The starting design was a nanobody (VHH) against protein-L-isoaspartate carboxylmethyltransferase. All structures and outcomes here come from a structural model, so they are plausible predictions that have not been checked by experiment.

Target sequence, possibly a single domain of the protein: MSYRTKALLEEWVREFQTEGHQVAGALEVIAQDGSDGSDTGLVVVRLESISNDLYMQPVAIGNPHWEVTIVPFEADLVLSPQELLALNAELAITAALCTFLEHKSQEHDDQVQRERSG

Starting nanobody: QVQLVESGGGLVQAGGSLRLSCAVSGRTSSIGIVGWFRQAPGKEREFVAGIHWRGDNTYVADSAKGRFTISRDNAKNSVYLQMDSLKPEDTALYYCAASRFNIILARLPEELYKYWGQGTQVTVSS

Modelled complex:
Amino acid sequence: MSYRTKALLEEWVREFQTEGHQVAGALEVIAQDGSDGSDTGLVVVRLESISNDLYMQPVAIGNPHWEVTIVPFEADLVLSPQELLALNAELAITAALCTFLEHKSQEHDDQVQRERSG
Amino acid sequence: QVQLVESGGGLVQAGGSLRLSCAVSGRTSSIGIVGWFRQAPGKEREFVAGIHWRGDNTYVADSAKGRFTISRDNAKNSVYLQMDSLKPEDTALYYCAASRFNIILARLPEELYKYWGQGTQVTVSS
Repeated sequence: MSYRTKALLEEWVREFQTEGHQVAGALEVIAQDGSDGSDTGLVVVRLESISNDLYMQPVAIGNPHWEVTIVPFEADLVLSPQELLALNAELAITAALCTFLEHKSQEHDDQVQRERSG
Repeated sequence: QVQLVESGGGLVQAGGSLRLSCAVSGRTSSIGIVGWFRQAPGKEREFVAGIHWRGDNTYVADSAKGRFTISRDNAKNSVYLQMDSLKPEDTALYYCAASRFNIILARLPEELYKYWGQGTQVTVSS
């Protein structure tokens, strides 16, 4: 079981960004654990290269593994080669962020389990 | 590309019931979550209840828990808000809204709902 507050998740996102990872679009951390704040697990990425969003969240509440969802398009997405390259760069950074959040979540879960067992 | 039309509002005495309907049309395959919001005069719009478009998970705001129930009828592409034990403080303009996000909870910040209806007035008299 992992529980990361909104503040902790925001800190992890800031750590990722300070490691030189340049996210072109806006990032927003959103509480998803109901009203008690026990597990916040939603990061929204507003892509800059296209007018669309993606979001990442745990595969289930309390699960340290994360998944990325691309918000459904309203219409066909028609891109020039240059626009496609820009989108590719944004998606690569998004995958790296999601992987980083998985790693931080596993470390946090291990620490929490150790404290509860001890 | 998604249209929402609310109906079922009106005047009701305190303790009474109303059922709001939200008819959803257009490109419904892109919808993840449908929700109800309300706005009383002089107040900010607030979340009331939400439901996944595909699935039965719901979320009801604390102010409405135990009194309001959200449901969906797939055959009619409609979402309903059953409001029981109504109080004067429930008086508001009620909006149906839809988001393309399909997150675990059936509740999102207001700014992530892209499609909105025009609203239906609910007035609860004492």

Residues are numbered sequentially along each chain, not by an antibody scheme.

The nanobody sat on the target's strands and adjoining loops mainly through CDR3. Its F101 lay against target V44, D53, Y55 and V71, while N102 and I104 made backbone hydrogen bonds to target Y55 and Q57. Binder I103, L105 and P109 covered a patch formed by target I30, Q32, D33 and L42, and binder E111 lay near target E28. Binder R100, K114 and Y115, with R27 from CDR1, gathered around target E74.

## Variant 1: positions 59, 104 and 111

Y59H+I104L+E111I left the modelled interaction about as strong as in the starting design, which remained the reference, the design on which further replacements were made. L104 kept the backbone bond to target Q57 but lost contact with I61, I111 removed a negative charge near target E28, and position 59 in CDR2 stayed peripheral. Small gains and losses may have cancelled.

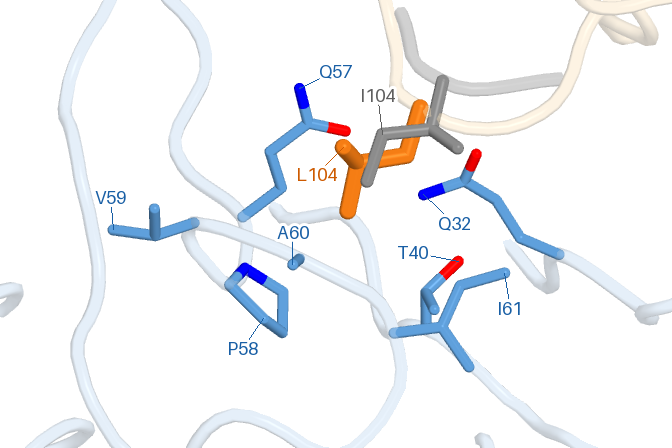
I104L beside target Q57, A60 and I61, with the old side chain in gray, the new one in orange and target residues in blue. Only one of the repeated predictions is pictured each time, with dashes for its possible hydrogen bonds; only those that persist from model to model count as bonds in the text.

## Variant 2: positions 104 and 108

With I104Y+L108D, the modelled interface deteriorated sharply. Y104 hydrogen bonded to the backbone of target P58 and A60 but gave up the backbone bond to Q57, and D108 lost leucine's light touch on target L42. Packing against target Q32 and E74 also thinned elsewhere, suggesting a disturbance that spread along CDR3.

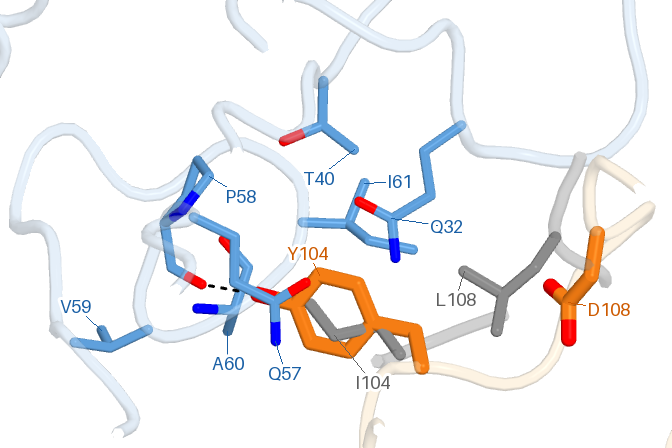
I104Y+L108D, shown with target Q57, P58, A60 and I61.

## Variant 3: positions 104 and 111

I104H+E111K was a better predicted binder and became the reference. K111 turned the like-charge pairing with target E28 into a salt bridge. H104 traded packing on target A60 and I61, and the backbone bond to Q57, for hydrogen bonds to the backbone of P58 and V59. Either the matched charge or the polar ring could account for the gain.

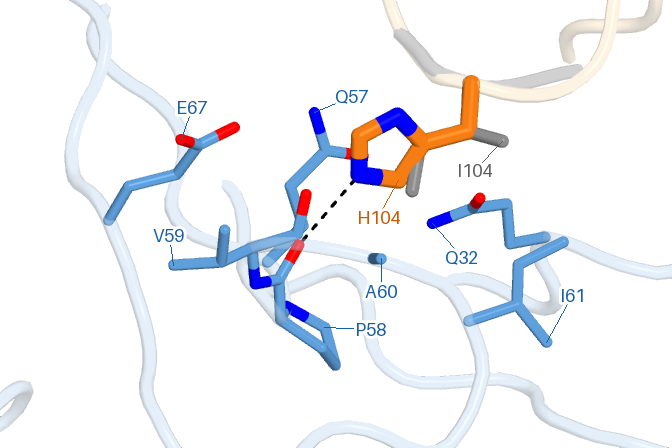
I104H next to target Q57, P58 and V59.

## Variant 4: positions 30, 101 and 107

S30D+F101P+R107T was predicted to bind far more weakly than the new reference. P101 no longer reached target V44, the nanobody shifted, and binder N102 lost its backbone bond to target Y55. Proline removes the aromatic ring and constrains the backbone, making it the likeliest cause, since binder S30 and R107 had only grazed the target.

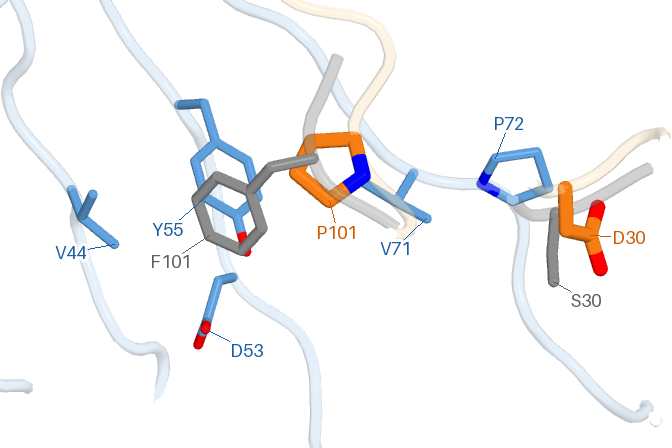
F101P and S30D with target V44, Y55, V71 and P72.

## Variant 5: positions 27, 100 and 101

The modelled interaction became much weaker with R27N+R100L+F101S. In the reference, the two arginines had hydrogen bonded to target N52, P72 and E74, and F101 had covered target V44, Y55 and V71. The variant could not be placed reliably on the target, so its contacts were unknown and the loss could not be traced to one replacement.

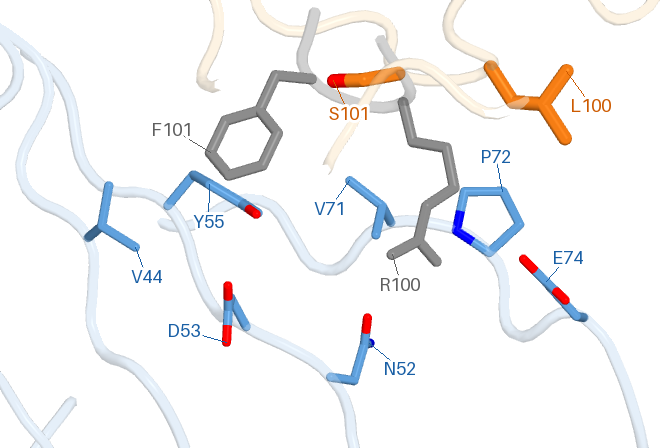
R100L and F101S, drawn with target V44, Y55, V71 and E74.

## Variant 6: positions 107, 112 and 114

R107F+L112Y+K114D improved the modelled interface, and all three replacements were carried forward. Where L112 had met only target I30, Y112 also lay against E28, V44 and R46 and hydrogen bonded to E28. Binder F107 made a backbone bond to target Q32, and H104 recovered the one to target Q57. Together these gains apparently outweighed the lost salt bridge between binder K114 and target E74.

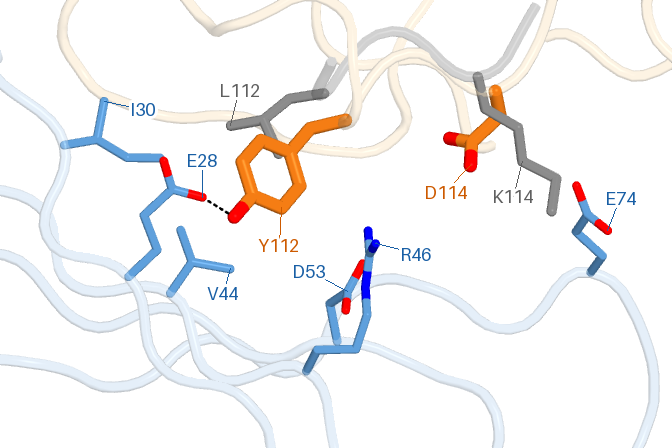
L112Y and K114D with target E28, I30, V44, R46 and E74.

## Variant 7: positions 30, 103 and 106

S30I+I103P+A106I was predicted to bind more tightly and took over as the reference. The binder's new I30 settled against target P72, a natural nonpolar pairing, while I106 only brushed target Q32. P103 kept target L42 but left Y55. Elsewhere, binder H104 gained a hydrogen bond to target E67, and Y112 lost contact with target R46. Proline may have steadied CDR3, though its effect was not isolated.

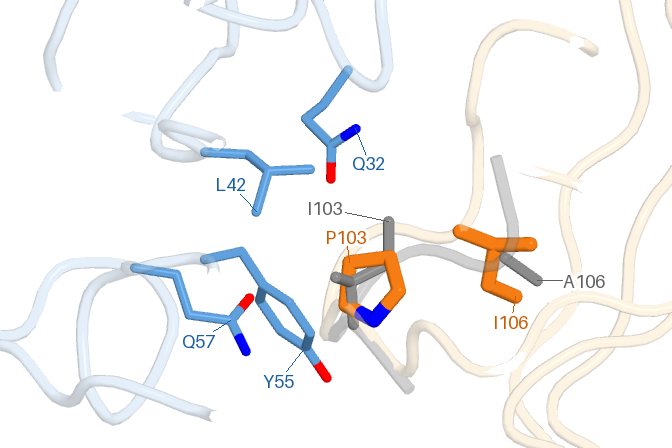
I103P and A106I near target Q32, L42, Y55 and Q57.

## Variant 8: positions 104, 108 and 109

H104Q+L108G+P109R made a poorer predicted binder. R109 gained a salt bridge to target E28, but Q104 kept none of histidine's bonds to target Q57, P58, V59 and E67, and binder N102 lost its backbone bond to target Y55. Glycine may have loosened the loop, even though the leucine it replaced had hardly met the target.

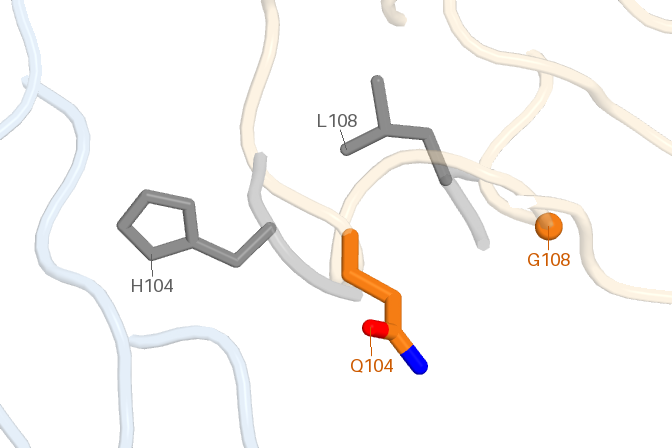
H104Q and L108G, with the old binder laid onto the new pose and no target residue close enough to draw.

## Variant 9: positions 101, 102 and 104

The modelled interaction got weaker with F101Y+N102W+H104Q. Y101 kept the ring's packing and added a hydrogen bond to target D53, and W102 added a backbone bond to target Q57. This time Q104 held on to target Q57, P58 and V59, though not E67, while binder P103 lost target L42. The added bonds seemingly did not repay those losses.

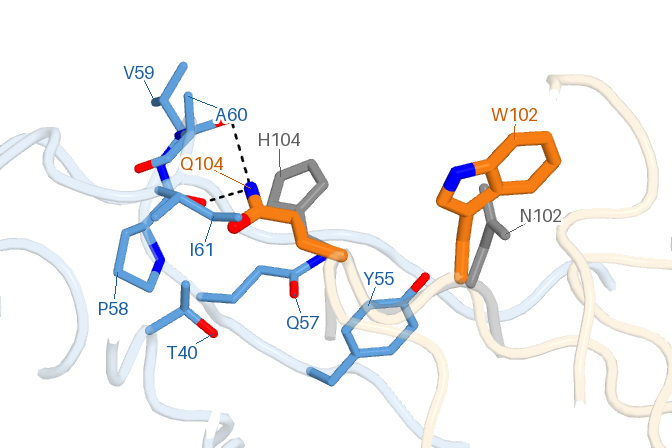
H104Q and N102W alongside target Y55, Q57, P58 and V59.

## Variant 10: positions 59, 100 and 102

Y59W+R100Q+N102Q was predicted to bind more weakly. The shorter Q100 retained target V71 and P72 but not E74, and binder R27 lost its bond to E74 too. Q102 added a backbone bond to target Q57, yet H104 lost its bonds to target V59 and E67. W59 stayed at the margin, which points to the CDR3 replacements as the likelier cause.

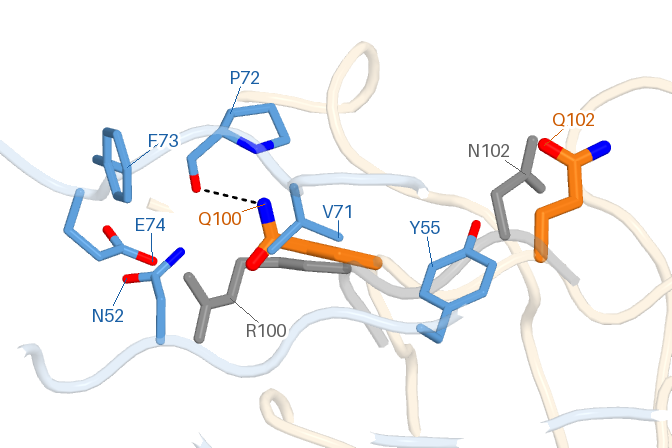
R100Q and N102Q with target Y55, V71, P72 and E74.

## Variant 11: positions 105 and 107

With L105Y+F107Y, predicted binding was essentially unchanged, and the reference was kept. Y105 still lay against target Q32 and exchanged contact with I61 for packing and a hydrogen bond at D33. Y107, like the phenylalanine, only skimmed the target. This edge of the interface appeared to accept tyrosines without rewarding them.

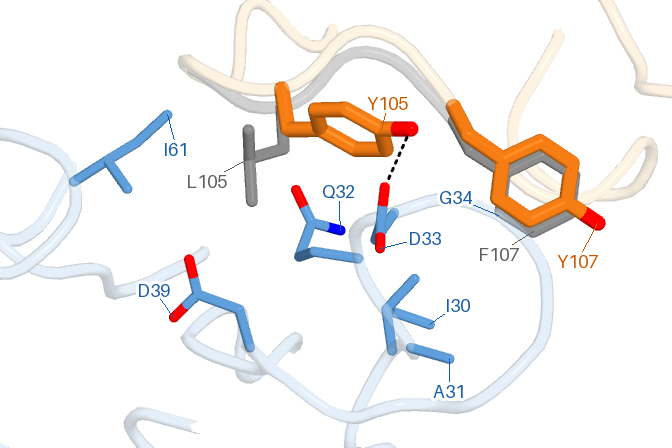
L105Y+F107Y beside target A31, Q32, D33 and I61.

## Variant 12: positions 103, 107 and 115

The modelled interface deteriorated with P103Y+F107I+Y115W. Y103 added packing on target Q57, I107 remained marginal, and W115 rested against target E74 without tyrosine's hydrogen bond. Binder R100 gained a salt bridge to E74, but the binder's acidic D114 also came close to that glutamate. This repulsion, the missing hydrogen bond or the loss of proline's rigidity could each have contributed.

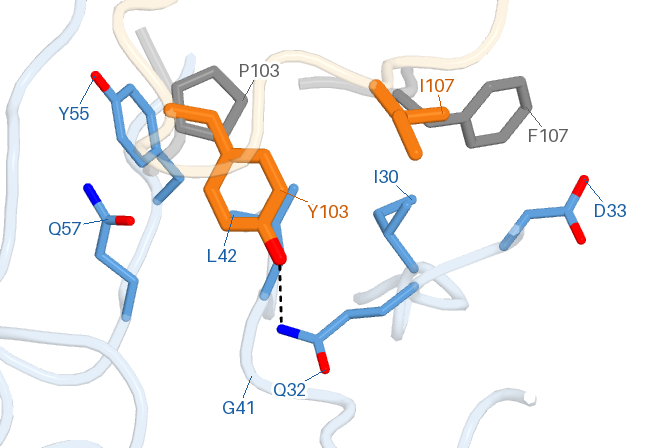
P103Y and F107I among target Q32, D33, L42 and Q57.

## Variant 13: positions 100 and 101

R100L+F101I was a poorer predicted binder than the reference. L100 packed against target V71 and P72 but lost the hydrogen bond to P72 and the contact with E74. I101 covered target V44 and Y55 without reaching D53 or V71. Binder R27 and H104 also lost their bonds to target E74 and E67, respectively. Hydrophobicity alone seemed insufficient at this pair of positions.

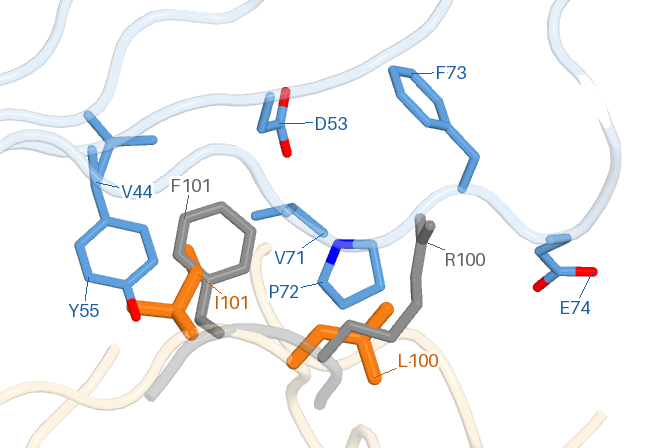
R100L+F101I with target V44, D53, Y55, V71 and P72.

## Variant 14: positions 104, 106 and 112

H104R+I106L+Y112G made the modelled interaction far weaker. R104 kept bonds to target Q57 and V59 and formed a salt bridge with E67, though it lost P58, and position 106 had little contact to lose. G112 gave up all of tyrosine's contacts with target E28 and V44, and binder F101 slipped off target D53. Removing the tyrosine was probably costly, but the arginine may have shared the blame.

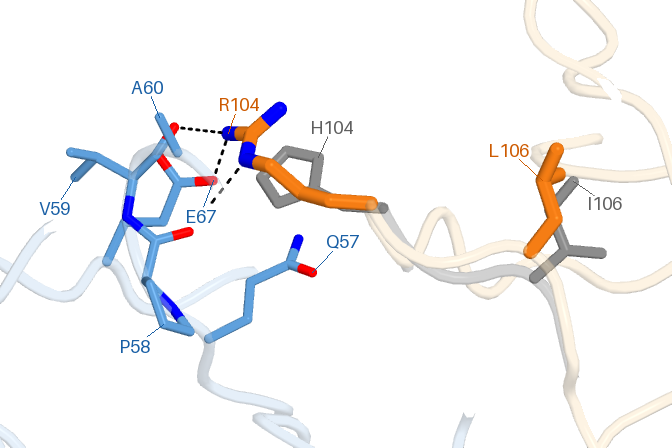
H104R and I106L, shown with target Q57, V59 and E67.

## Variant 15: positions 27, 59 and 101

R27F+Y59P+F101D was a much poorer predicted binder. D101 left the surface formed by target V44, D53, Y55 and V71 for P72, as might be expected of a carboxylate facing nonpolar groups and another acid. F27 lost the bond to the backbone of target E74, and binder N102 lost its bond to target Y55. P59 made no lasting contact and may have strained the nanobody itself.

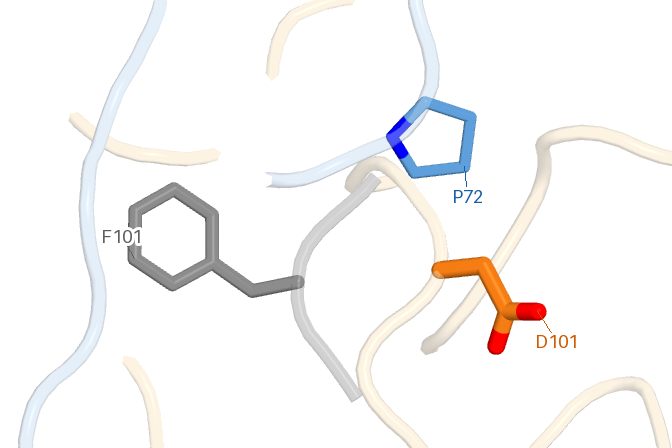
F101D near target P72, with the old binder laid onto the new pose.

## Variant 16: positions 100, 106 and 107

With R100T+I106Y+F107Y, the modelled interface deteriorated greatly. T100 touched target P72 but lost the hydrogen bond there and the packing on V71 and E74. Binder R27 and H104 again lost their bonds to target E74 and E67. Y106 found no stable partner, while Y107 gained a backbone bond to target Q32 and contact with G34. Since F107Y had been tolerated in variant 11, the other two replacements were the stronger suspects.

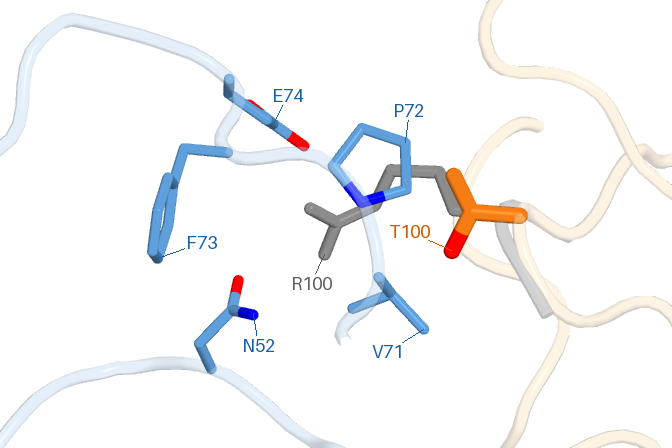
R100T beside target V71, P72 and E74.

## Variant 17: positions 104, 105 and 112

H104E+L105I+Y112P was predicted to bind much more weakly. The nanobody moved on the target, and E104 lost histidine's hydrogen bonds and ended up near the like-charged target D53. Neither I105 nor P112 held a lasting contact. An acid probably suited this acidic surface poorly, although the loss of binder Y112 may have mattered as much.

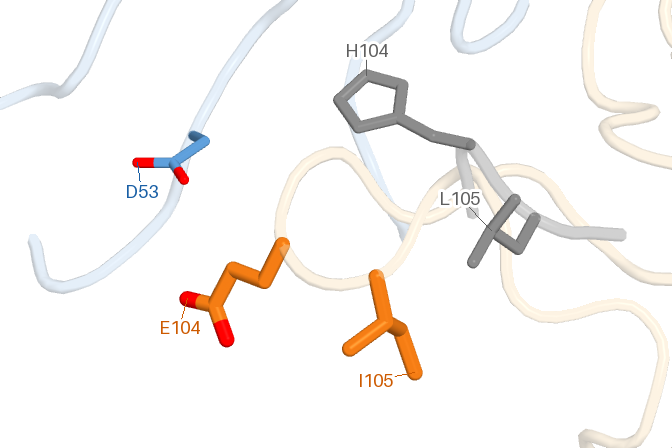
H104E and L105I with target D53, the old binder being laid onto the new pose.

## The final design and what the target favored

The best design was variant 7, a far better predicted binder than the start, with a confidently modelled interface. It carried S30I+I103P+I104H+A106I+R107F+E111K+L112Y+K114D.

Final nanobody: QVQLVESGGGLVQAGGSLRLSCAVSGRTSIIGIVGWFRQAPGKEREFVAGIHWRGDNTYVADSAKGRFTISRDNAKNSVYLQMDSLKPEDTALYYCAASRFNPHLIFLPEKYYDYWGQGTQVTVSS

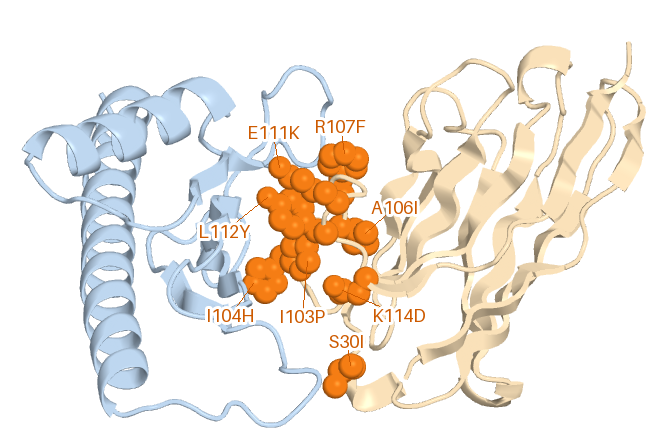
The whole final complex, with the target in pale blue, the binder in pale orange and the side chains that differ from the start as orange spheres.

Replacements always came in groups, so the preferences at single positions are inferences. The predictions favored a CDR3 anchored by R100, long and polar enough to span target V71, P72 and E74, and by F101, whose ring covered target V44, D53, Y55 and V71. They favored keeping the backbone bonds from binder N102 and H104 to target Y55 and Q57, with the histidine also bonding to P58, V59 and E67. Opposite target E28, they favored a positive charge at binder position 111 and a tyrosine at 112 that could both pack and hydrogen bond. Binder R27 and Y115 supplied hydrogen bonds to target E74, while nonpolar binder I30 and P103 rested on target P72 and L42.

The predictions went against variants that shortened binder R100, removed the ring at 101 or 112, or put an acid at 101 or 104. Binder positions 105 and 107 appeared more tolerant, at least of tyrosine. Extra hydrogen bonds or salt bridges did not improve predicted binding in variants that also gave up central contacts of the final design.